Antibody substitutions against a bacterial sensory rhodopsin transducer

The target is a bacterial sensory rhodopsin transducer: MTKHGAKIWYFVDGYLPEKIGSGPMEAHEALMILNPNAAAATVLLDFYFENKDPVKGIEVIVGAERVRALRLDHPGDIGDLKIPSLTQYSLRLRSDVDVVAQFGRLDTTQVNMAYYSCAGFCTSSENNEANK

The starting antibody Fv, with heavy and light chains each numbered sequentially: VH: DVQLQESGPSLVKPSQTLSLTCSVTGDTRDLDSWSWIRKFPGNRLEYMGYVFTGIPARYNPSLKSRISITRDTSKNQYYLDLNSVTTEDTATYYCANKFGEYWGQGTLVTVSA VL: DIVLTQSPATLSVTPGNSVSLSCRASQSIGRALHWYQQKSHESPRLLIKAASQRTSGIPSRFSGSGSGTDFTLSINSVETEDFGMYFCQQAQGPLFTFGGGTKLEIK

A model of the two together, with the target as the first chain:
């Protein structure tokens, strides 16, 4: 069953840009999750903040041999969690099978725009206590 | 080598709560999701639900208002509570990991007055 | 809600003959289908995962095929130890579900 990827991923630099401008591209951040397994993955997202307690255990299901792209600026994609613009946050992804994940940001507040993509940090959990 | 063992009452009266325990031994480092399945008379299997880590994950919609699955990581046990049982809840109850690789031996629970 | 329909409900066979068991899904599940065997007084045993992958210790006379909505478990040269119930299970999610089962019995 174990193939590629990991069960735990960290993406430490979330910072939603403001939605400014009238161009065709919308500022956002996204988490992409690939489940290459032949069984659905149960994924829990844990959000960490500078000045308040984390919000943990937001459930996302990624079907067998499917990809999900989650918009961090769309509360409906992340269990109705609303993340304000210009607020530093980090996220941890926990999965019950190995997945591959990537994080990205498109900032359109300047004319030349900025795109940021992060492969994140992953670890294989050998200890069930670490998954709490 | 992983072993699961169900325990609890074999007879429950209608309207009471059915409570079962699954005790897990062996190397569970790669096993993060734990489930309950039941087999009715007539050989029909029903996937009741599972937990991922210490968080209740997904319950069968037909049972959602009556079912609770919880875990005690310090004892390596997880639990099934099924409220307001009727005779239609008579079944053999199994605990298993989510992906069906390891199963307990099953425990028959009869619901009758 | 993914419904799995297994057919036939009962299959009578003389040992030594080959059989095929059918499982049909109400919507495409790719290859996210598993097969279980349950003999009398035993717990279910995972035979085949991902439609066609035999799990450790399963004899080569068992094979699985199919993808999408139509799946088959084949048993070549049925042995007396093979009689019992066979269930398919979808693993596409979000919650796994079982088919109604096929009883394999001696003719």
């Amino acid at each position: 069953m174990t193939k590629h990827g990991a069960k735990i991923w960290y993406f430490v630099d979330g910072y939603l840009p403001e939605k400014i401008g009238s161009g065709p591209m919308e500022a956002h951040e996204a988490l992409m999750i690939l489940n290459p397994n032949a069984a659905a993955a149960t994924v829990l997202l844990d959000f960490y903040f500078e000045n308040k307690d984390p919000v943990k255990g937001i459930e996302v299901i990624v079907g067998a041999e499917r990809v999900r792209a989650l918009r961090l600026d769309h509360p409906g994609d992340i269990g109705d969690l609303k993340i304000p613009s210009l607020t530093q946050y980090s996220l941890r992804l926990r999965s019950d099978v190995d997945v591959v994940a990537q994080f990205g940001r498109l900032d359109t507040t300047q004319v030349n725009m900025a795109y940021y993509s992060c492969a994140g940090f992953c670890t294989s959990s050998e200890n069930n206590e670490a998954n709490k | 080598d992983v072993q699961l063992q169900e325990s609890g009452p074999s007879l429950v009266k209608p309207s009471q709560t059915l409570s079962l325990t699954c005790s897990v031994t062996g190397d569970t480092r790669d096993l993060d999701s734990w489930s309950w399945i039941r087999k009715f008379p007539g050989n029909r299997l029903e996937y009741m639900g599972y937990v991922f880590t210490g968080i209740p994950a997904r319950y069968n919609p037909s049972l959602k208002s009556r079912i609770s699955i919880t875990r005690d990581t310090s004892k390596n046990q997880y639990y099934l509570d099924l409220n307001s049982v009727t005779t239609e809840d008579t079944a053999t109850y199994y605990c298993a990991n989510k992906f069906g690789e390891y199963w307990g031996q099953g425990t028959l629970v009869t619901v009758s007055a | 809600d993914i419904v799995l329909t297994q057919s036939p409900a009962t299959l009578s066979v003389t040992p030594g003959n080959s059989v095929s068991l059918s499982c049909r899904a109400s919507q495409s599940i790719g290859r996210a289908l598993h097969w279980y065997q349950q003999k009398s007084h035993e717990s279910p045993r995972l035979l085949i995962k991902a439609a066609s992958q035999r799990t450790s210790g399963i004899p080569s006379r068992f094979s699985g095929s199919g993808s999408g909505t139509d799946f088959t478990l084949s048993i070549n040269s049925v042995e007396t130890e093979d009689f019992g119930m066979y269930f398919c299970q979808q693993a596409q999610g979000p919650l796994f579900t079982f088919g109604g089962g096929t009883k394999l019995e001696i003719k």

All structures and changes in binding here are computed predictions, not measurements.

Problem. The starting antibody is the first parent sequence. What does heavy G54S do, given that Gly54 in CDR-H2 has no steady target contact?

Solution. Predicted affinity is far lower, and the mutant cannot be placed reliably on the target. The loop may need glycine's small size or backbone freedom.

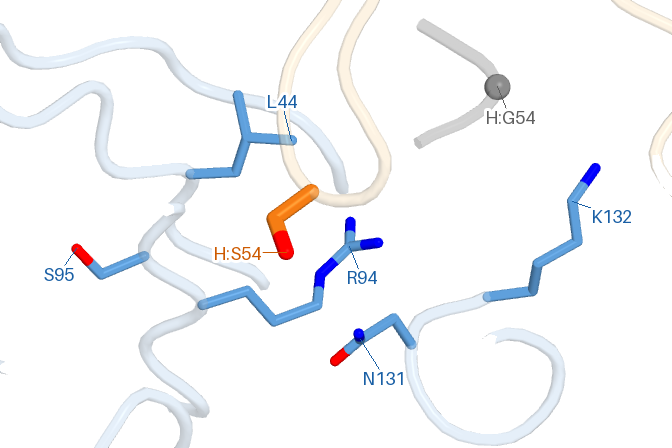
Heavy G54S, laid onto the parent pose near target Leu44, Arg94 and Asn131, with the old residue gray, the new orange and the target blue. The close-ups each come from a single predicted structure, whose polar contacts are dashed; the text goes by what most predictions agree on, which may be fewer bonds.

Problem. Heavy Tyr50 packs against and hydrogen-bonds to target Thr42. How does heavy Y50W fare together with heavy G54R?

Solution. This mutant is predicted to bind far worse. The pose shifts: Arg54 reaches target Lys7, Ile8, Arg94 and Ser125, but Trp50 makes no lasting contact and heavy Ser33 releases target Asp96. Either larger side chain could be responsible.

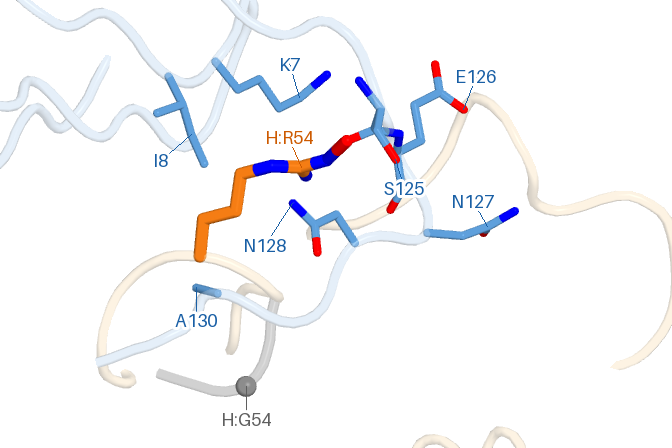
Heavy G54R near target Lys7, Ile8 and Ser125, with the parent laid onto the new pose.

Problem. Heavy Arg29 in CDR-H1 rests against target Glu126. What if heavy R29A accompanies heavy G54R?

Solution. Predicted affinity is again far lower, and no reliable pose emerges. The effect of R29A is not isolated, but all three mutants lacking Gly54 suffer badly, which suggests that the glycine matters.

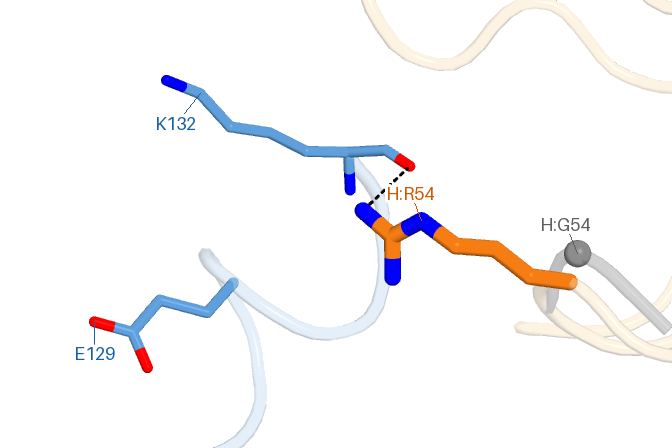
Heavy G54R with target Glu129 and Lys132.

Problem. Heavy Thr53 in CDR-H2 only grazes target Leu44 and Arg94. What follows from heavy T53L?

Solution. The mutant is predicted to bind better and becomes the parent sequence. Leu53 packs against target Leu44, Arg94 and Asn131, although heavy Thr73 leaves target Lys132. The longer, nonpolar side chain probably fills space that threonine leaves open.

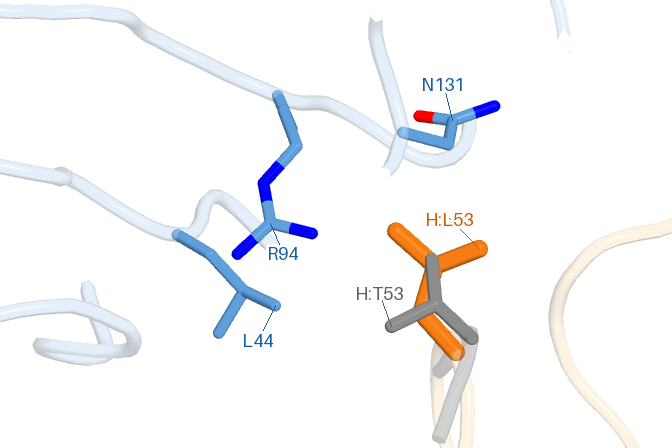
Heavy T53L with target Leu44, Arg94 and Asn131.

Problem. Heavy Lys98 in CDR-H3 forms a salt bridge with target Asp96 and hydrogen bonds with Thr42 and the Ala40 backbone. Light Ala91 in CDR-L3 touches target Ala39 and shares a backbone hydrogen bond with Ala40. What do heavy K98H and light A91I do together?

Solution. Predicted affinity is about unchanged, and neither substitution is kept. His98 merely brushes target Asp96, while Ile91 retains alanine's contacts and adds target Ala38. Extra packing may offset the lost polar bonds.

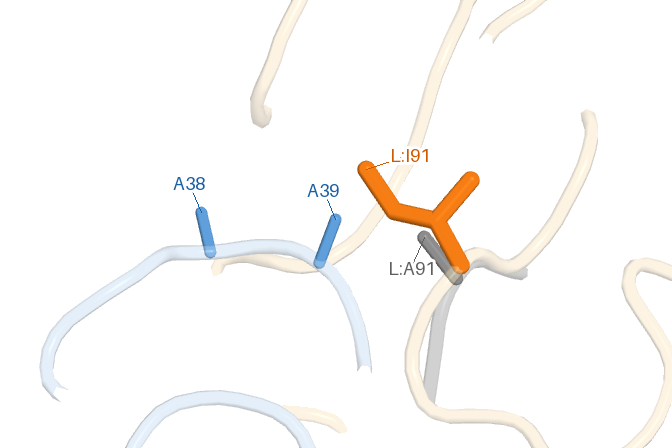
Light A91I with target Ala38 and Ala39.

Problem. Heavy Phe99 in CDR-H3 lies against target Ala39, Asp96 and Val97. How does heavy F99H compare?

Solution. It is predicted to bind worse. His99 hardly reaches those residues, and heavy Asp32 loses its salt bridge to target Lys7. A smaller, polar ring seems a poor match for the alanine and valine in this patch.

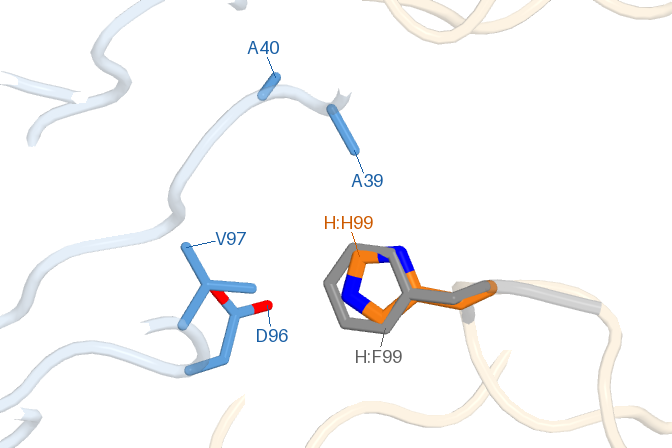
Heavy F99H with target Ala39, Ala40, Asp96 and Val97.

Problem. Heavy Asp32 in CDR-H1 pairs with target Lys7, and heavy Lys98 bonds to target Ala40, Thr42 and Asp96. What is the effect of heavy D32L with heavy K98R?

Solution. Predicted affinity is higher, and both substitutions enter the parent sequence. Leu32 trades the salt bridge for packing against target Asp96, Arg98 preserves lysine's bonds, and light Gln92 gains a backbone hydrogen bond to target Ala64. Leucine may shelter the Asp96 charge pair, or arginine's broad tip may bond with better geometry; neither can be credited alone.

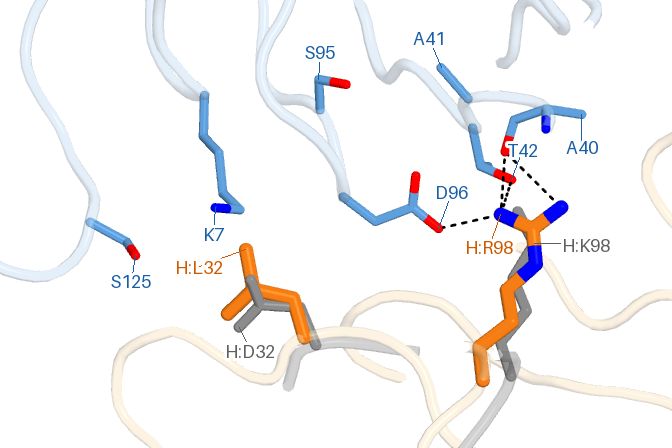
Heavy K98R and D32L with target Lys7, Ala40, Thr42 and Asp96.

Problem. Light His34 in CDR-L1 hydrogen-bonds to the backbone of target Ala38. What does light H34I change?

Solution. The mutant is predicted to bind about as well, and the parent sequence stands. Ile34 has no stable target contact, so the histidine's bond appears to contribute little overall.

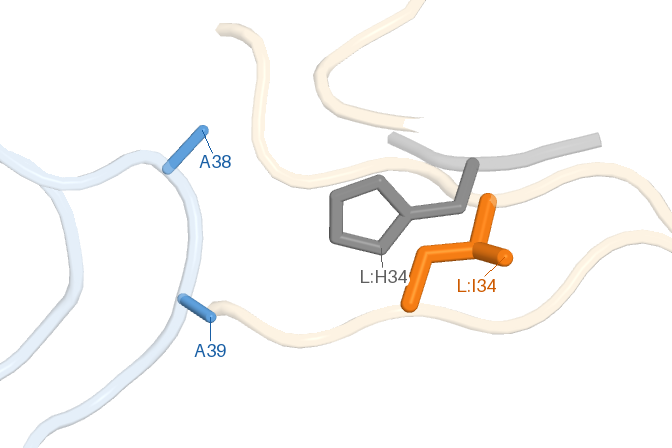
Light H34I with target Ala38 and Ala39.

Problem. Heavy Arg58 in CDR-H2 forms a salt bridge with target Glu59 and leans on Ile61. Light Ala32 in CDR-L1 skims target Ala38 and Ala64. How do heavy R58K and light A32P fare together?

Solution. The pair lowers predicted affinity. Lys58 keeps both interactions and Pro32 packs against target Ala38 and Ala64, so the contacts do not explain the loss.

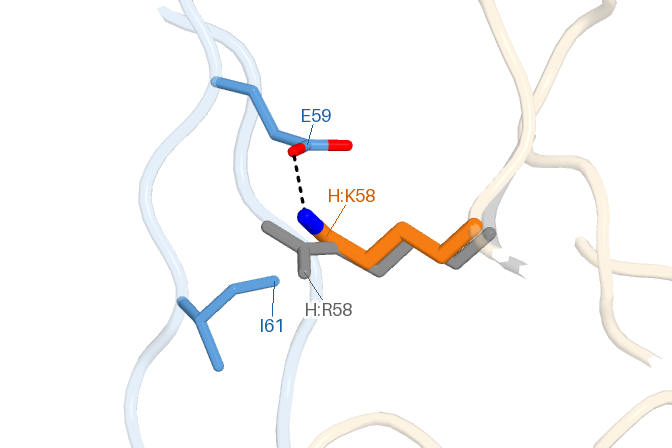
Heavy R58K with target Glu59 and Ile61.

Problem. Heavy Arg98 now bonds to target Ala40, Thr42 and Asp96. What happens with heavy R98N?

Solution. This mutant is predicted to bind worse. Asn98 holds none of these partners, and light Gln92 loses its hydrogen bonds to target Ala64. Asparagine probably lacks the necessary reach and charge. Histidine also gives up these bonds, but its accompanying light A91I may mask the cost.

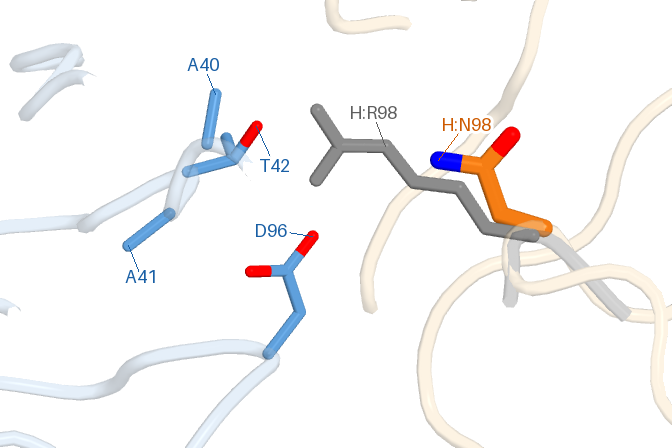
Heavy R98N with target Ala40, Thr42 and Asp96.

Problem. Heavy Pro56 in CDR-H2 makes no consistent contact with the target. What does heavy P56V do?

Solution. Higher predicted affinity makes this mutant the parent sequence. Val56 packs against target Leu44 and Glu59, and heavy Asp30 gains a hydrogen bond to target Ser125. Valine likely extends the loop's coverage of the target's strands, and removing proline may also relax the backbone.

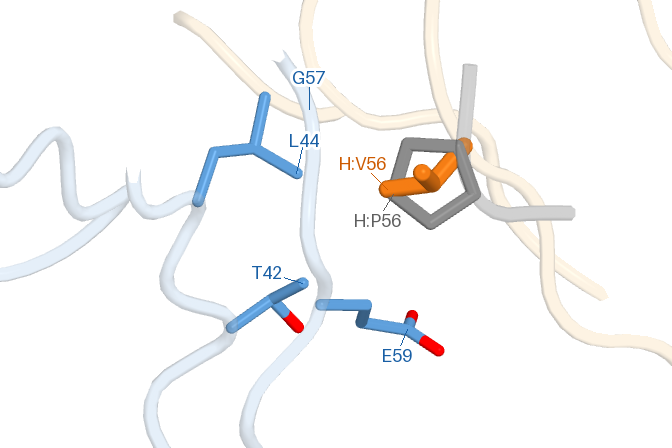
Heavy P56V with target Thr42, Leu44, Gly57 and Glu59.

Problem. Heavy Phe52 in CDR-H2 spans target Thr42, Val43, Leu44, Arg94, Ser95 and Asp96. What results from heavy F52S?

Solution. Predicted affinity is lower. Ser52 touches target Thr42 and hydrogen-bonds to Asp96, but that bond apparently cannot replace the ring's broad packing.

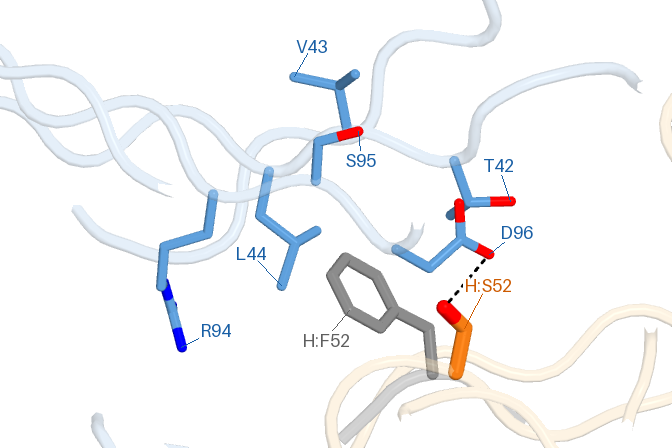
Heavy F52S with target Thr42, Leu44, Arg94 and Asp96.

Problem. In the current parent sequence, heavy Leu53 rests on target Arg94, while light Gly30 in CDR-L1 has no regular partner. How does heavy L53F with light G30D compare?

Solution. The mutant is predicted to bind far worse. Phe53 adds target Ala130 and Asn131, and light Asp30 forms a salt bridge with target Arg66. However, heavy Asp30 loses its salt bridge to target Lys7, and light Gln92 loses packing and a hydrogen bond at target Ala64. Either substitution may gain its contacts at the expense of more valuable ones.

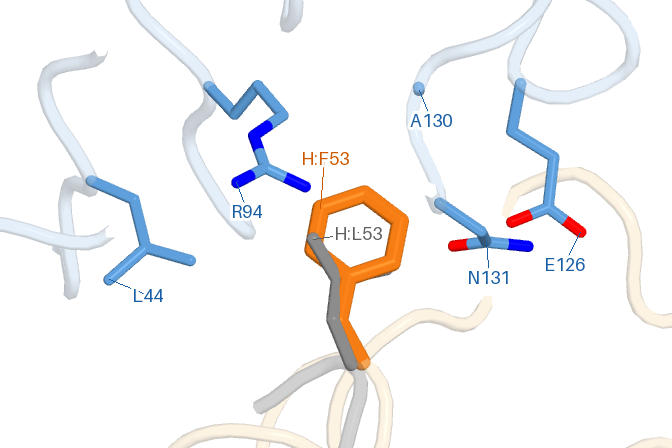
Heavy L53F with target Arg94, Ala130 and Asn131.

Problem. Heavy Arg58 still pairs with target Glu59 and touches Ile61. What does heavy R58H do?

Solution. Predicted affinity is much the same, and arginine stays. His58 hydrogen-bonds to target Glu59 and packs against both residues, suggesting that a salt bridge is optional here.

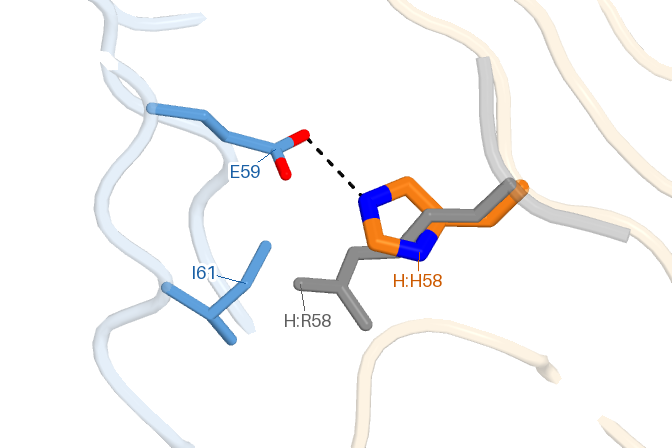
Heavy R58H with target Glu59 and Ile61.

The best design carries heavy D32L, T53L, P56V and K98R, and is predicted to bind far better than the start, with a confidently modelled interface: VH: DVQLQESGPSLVKPSQTLSLTCSVTGDTRDLLSWSWIRKFPGNRLEYMGYVFLGIVARYNPSLKSRISITRDTSKNQYYLDLNSVTTEDTATYYCANRFGEYWGQGTLVTVSA VL: DIVLTQSPATLSVTPGNSVSLSCRASQSIGRALHWYQQKSHESPRLLIKAASQRTSGIPSRFSGSGSGTDFTLSINSVETEDFGMYFCQQAQGPLFTFGGGTKLEIK

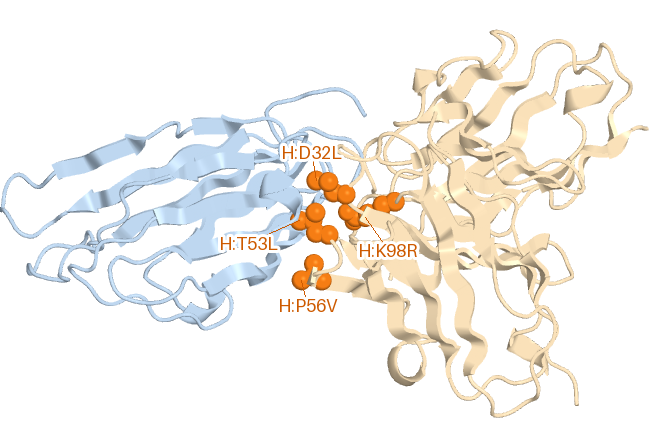
The final complex, with the target pale blue, the binder pale orange and side chains that differ from the start as orange spheres.

The predictions favor nonpolar packing around a polar center at target Thr42 and Asp96. A long, positive side chain at heavy 98 reaches both, supported by hydrogen bonds from heavy Tyr50 and Ser33, and the favored combination is heavy Arg98 with Leu32. Around that center, they favor phenylalanine at heavy 52 and 99, and medium aliphatic side chains at heavy 53 and 56, facing target Arg94 and Leu44. Arginine or histidine at heavy 58 suits target Glu59, while light Ala91 and Gln92 hold the target backbone at Ala40 and Ala64.

The predictions disfavor replacing heavy Gly54, putting smaller polar residues at heavy 52 or 99, and shortening heavy 98 to asparagine. They also disfavor heavy L53F paired with light G30D, and heavy R58K paired with light A32P. Both pairs add contacts, so a new contact alone is no assurance of higher predicted affinity.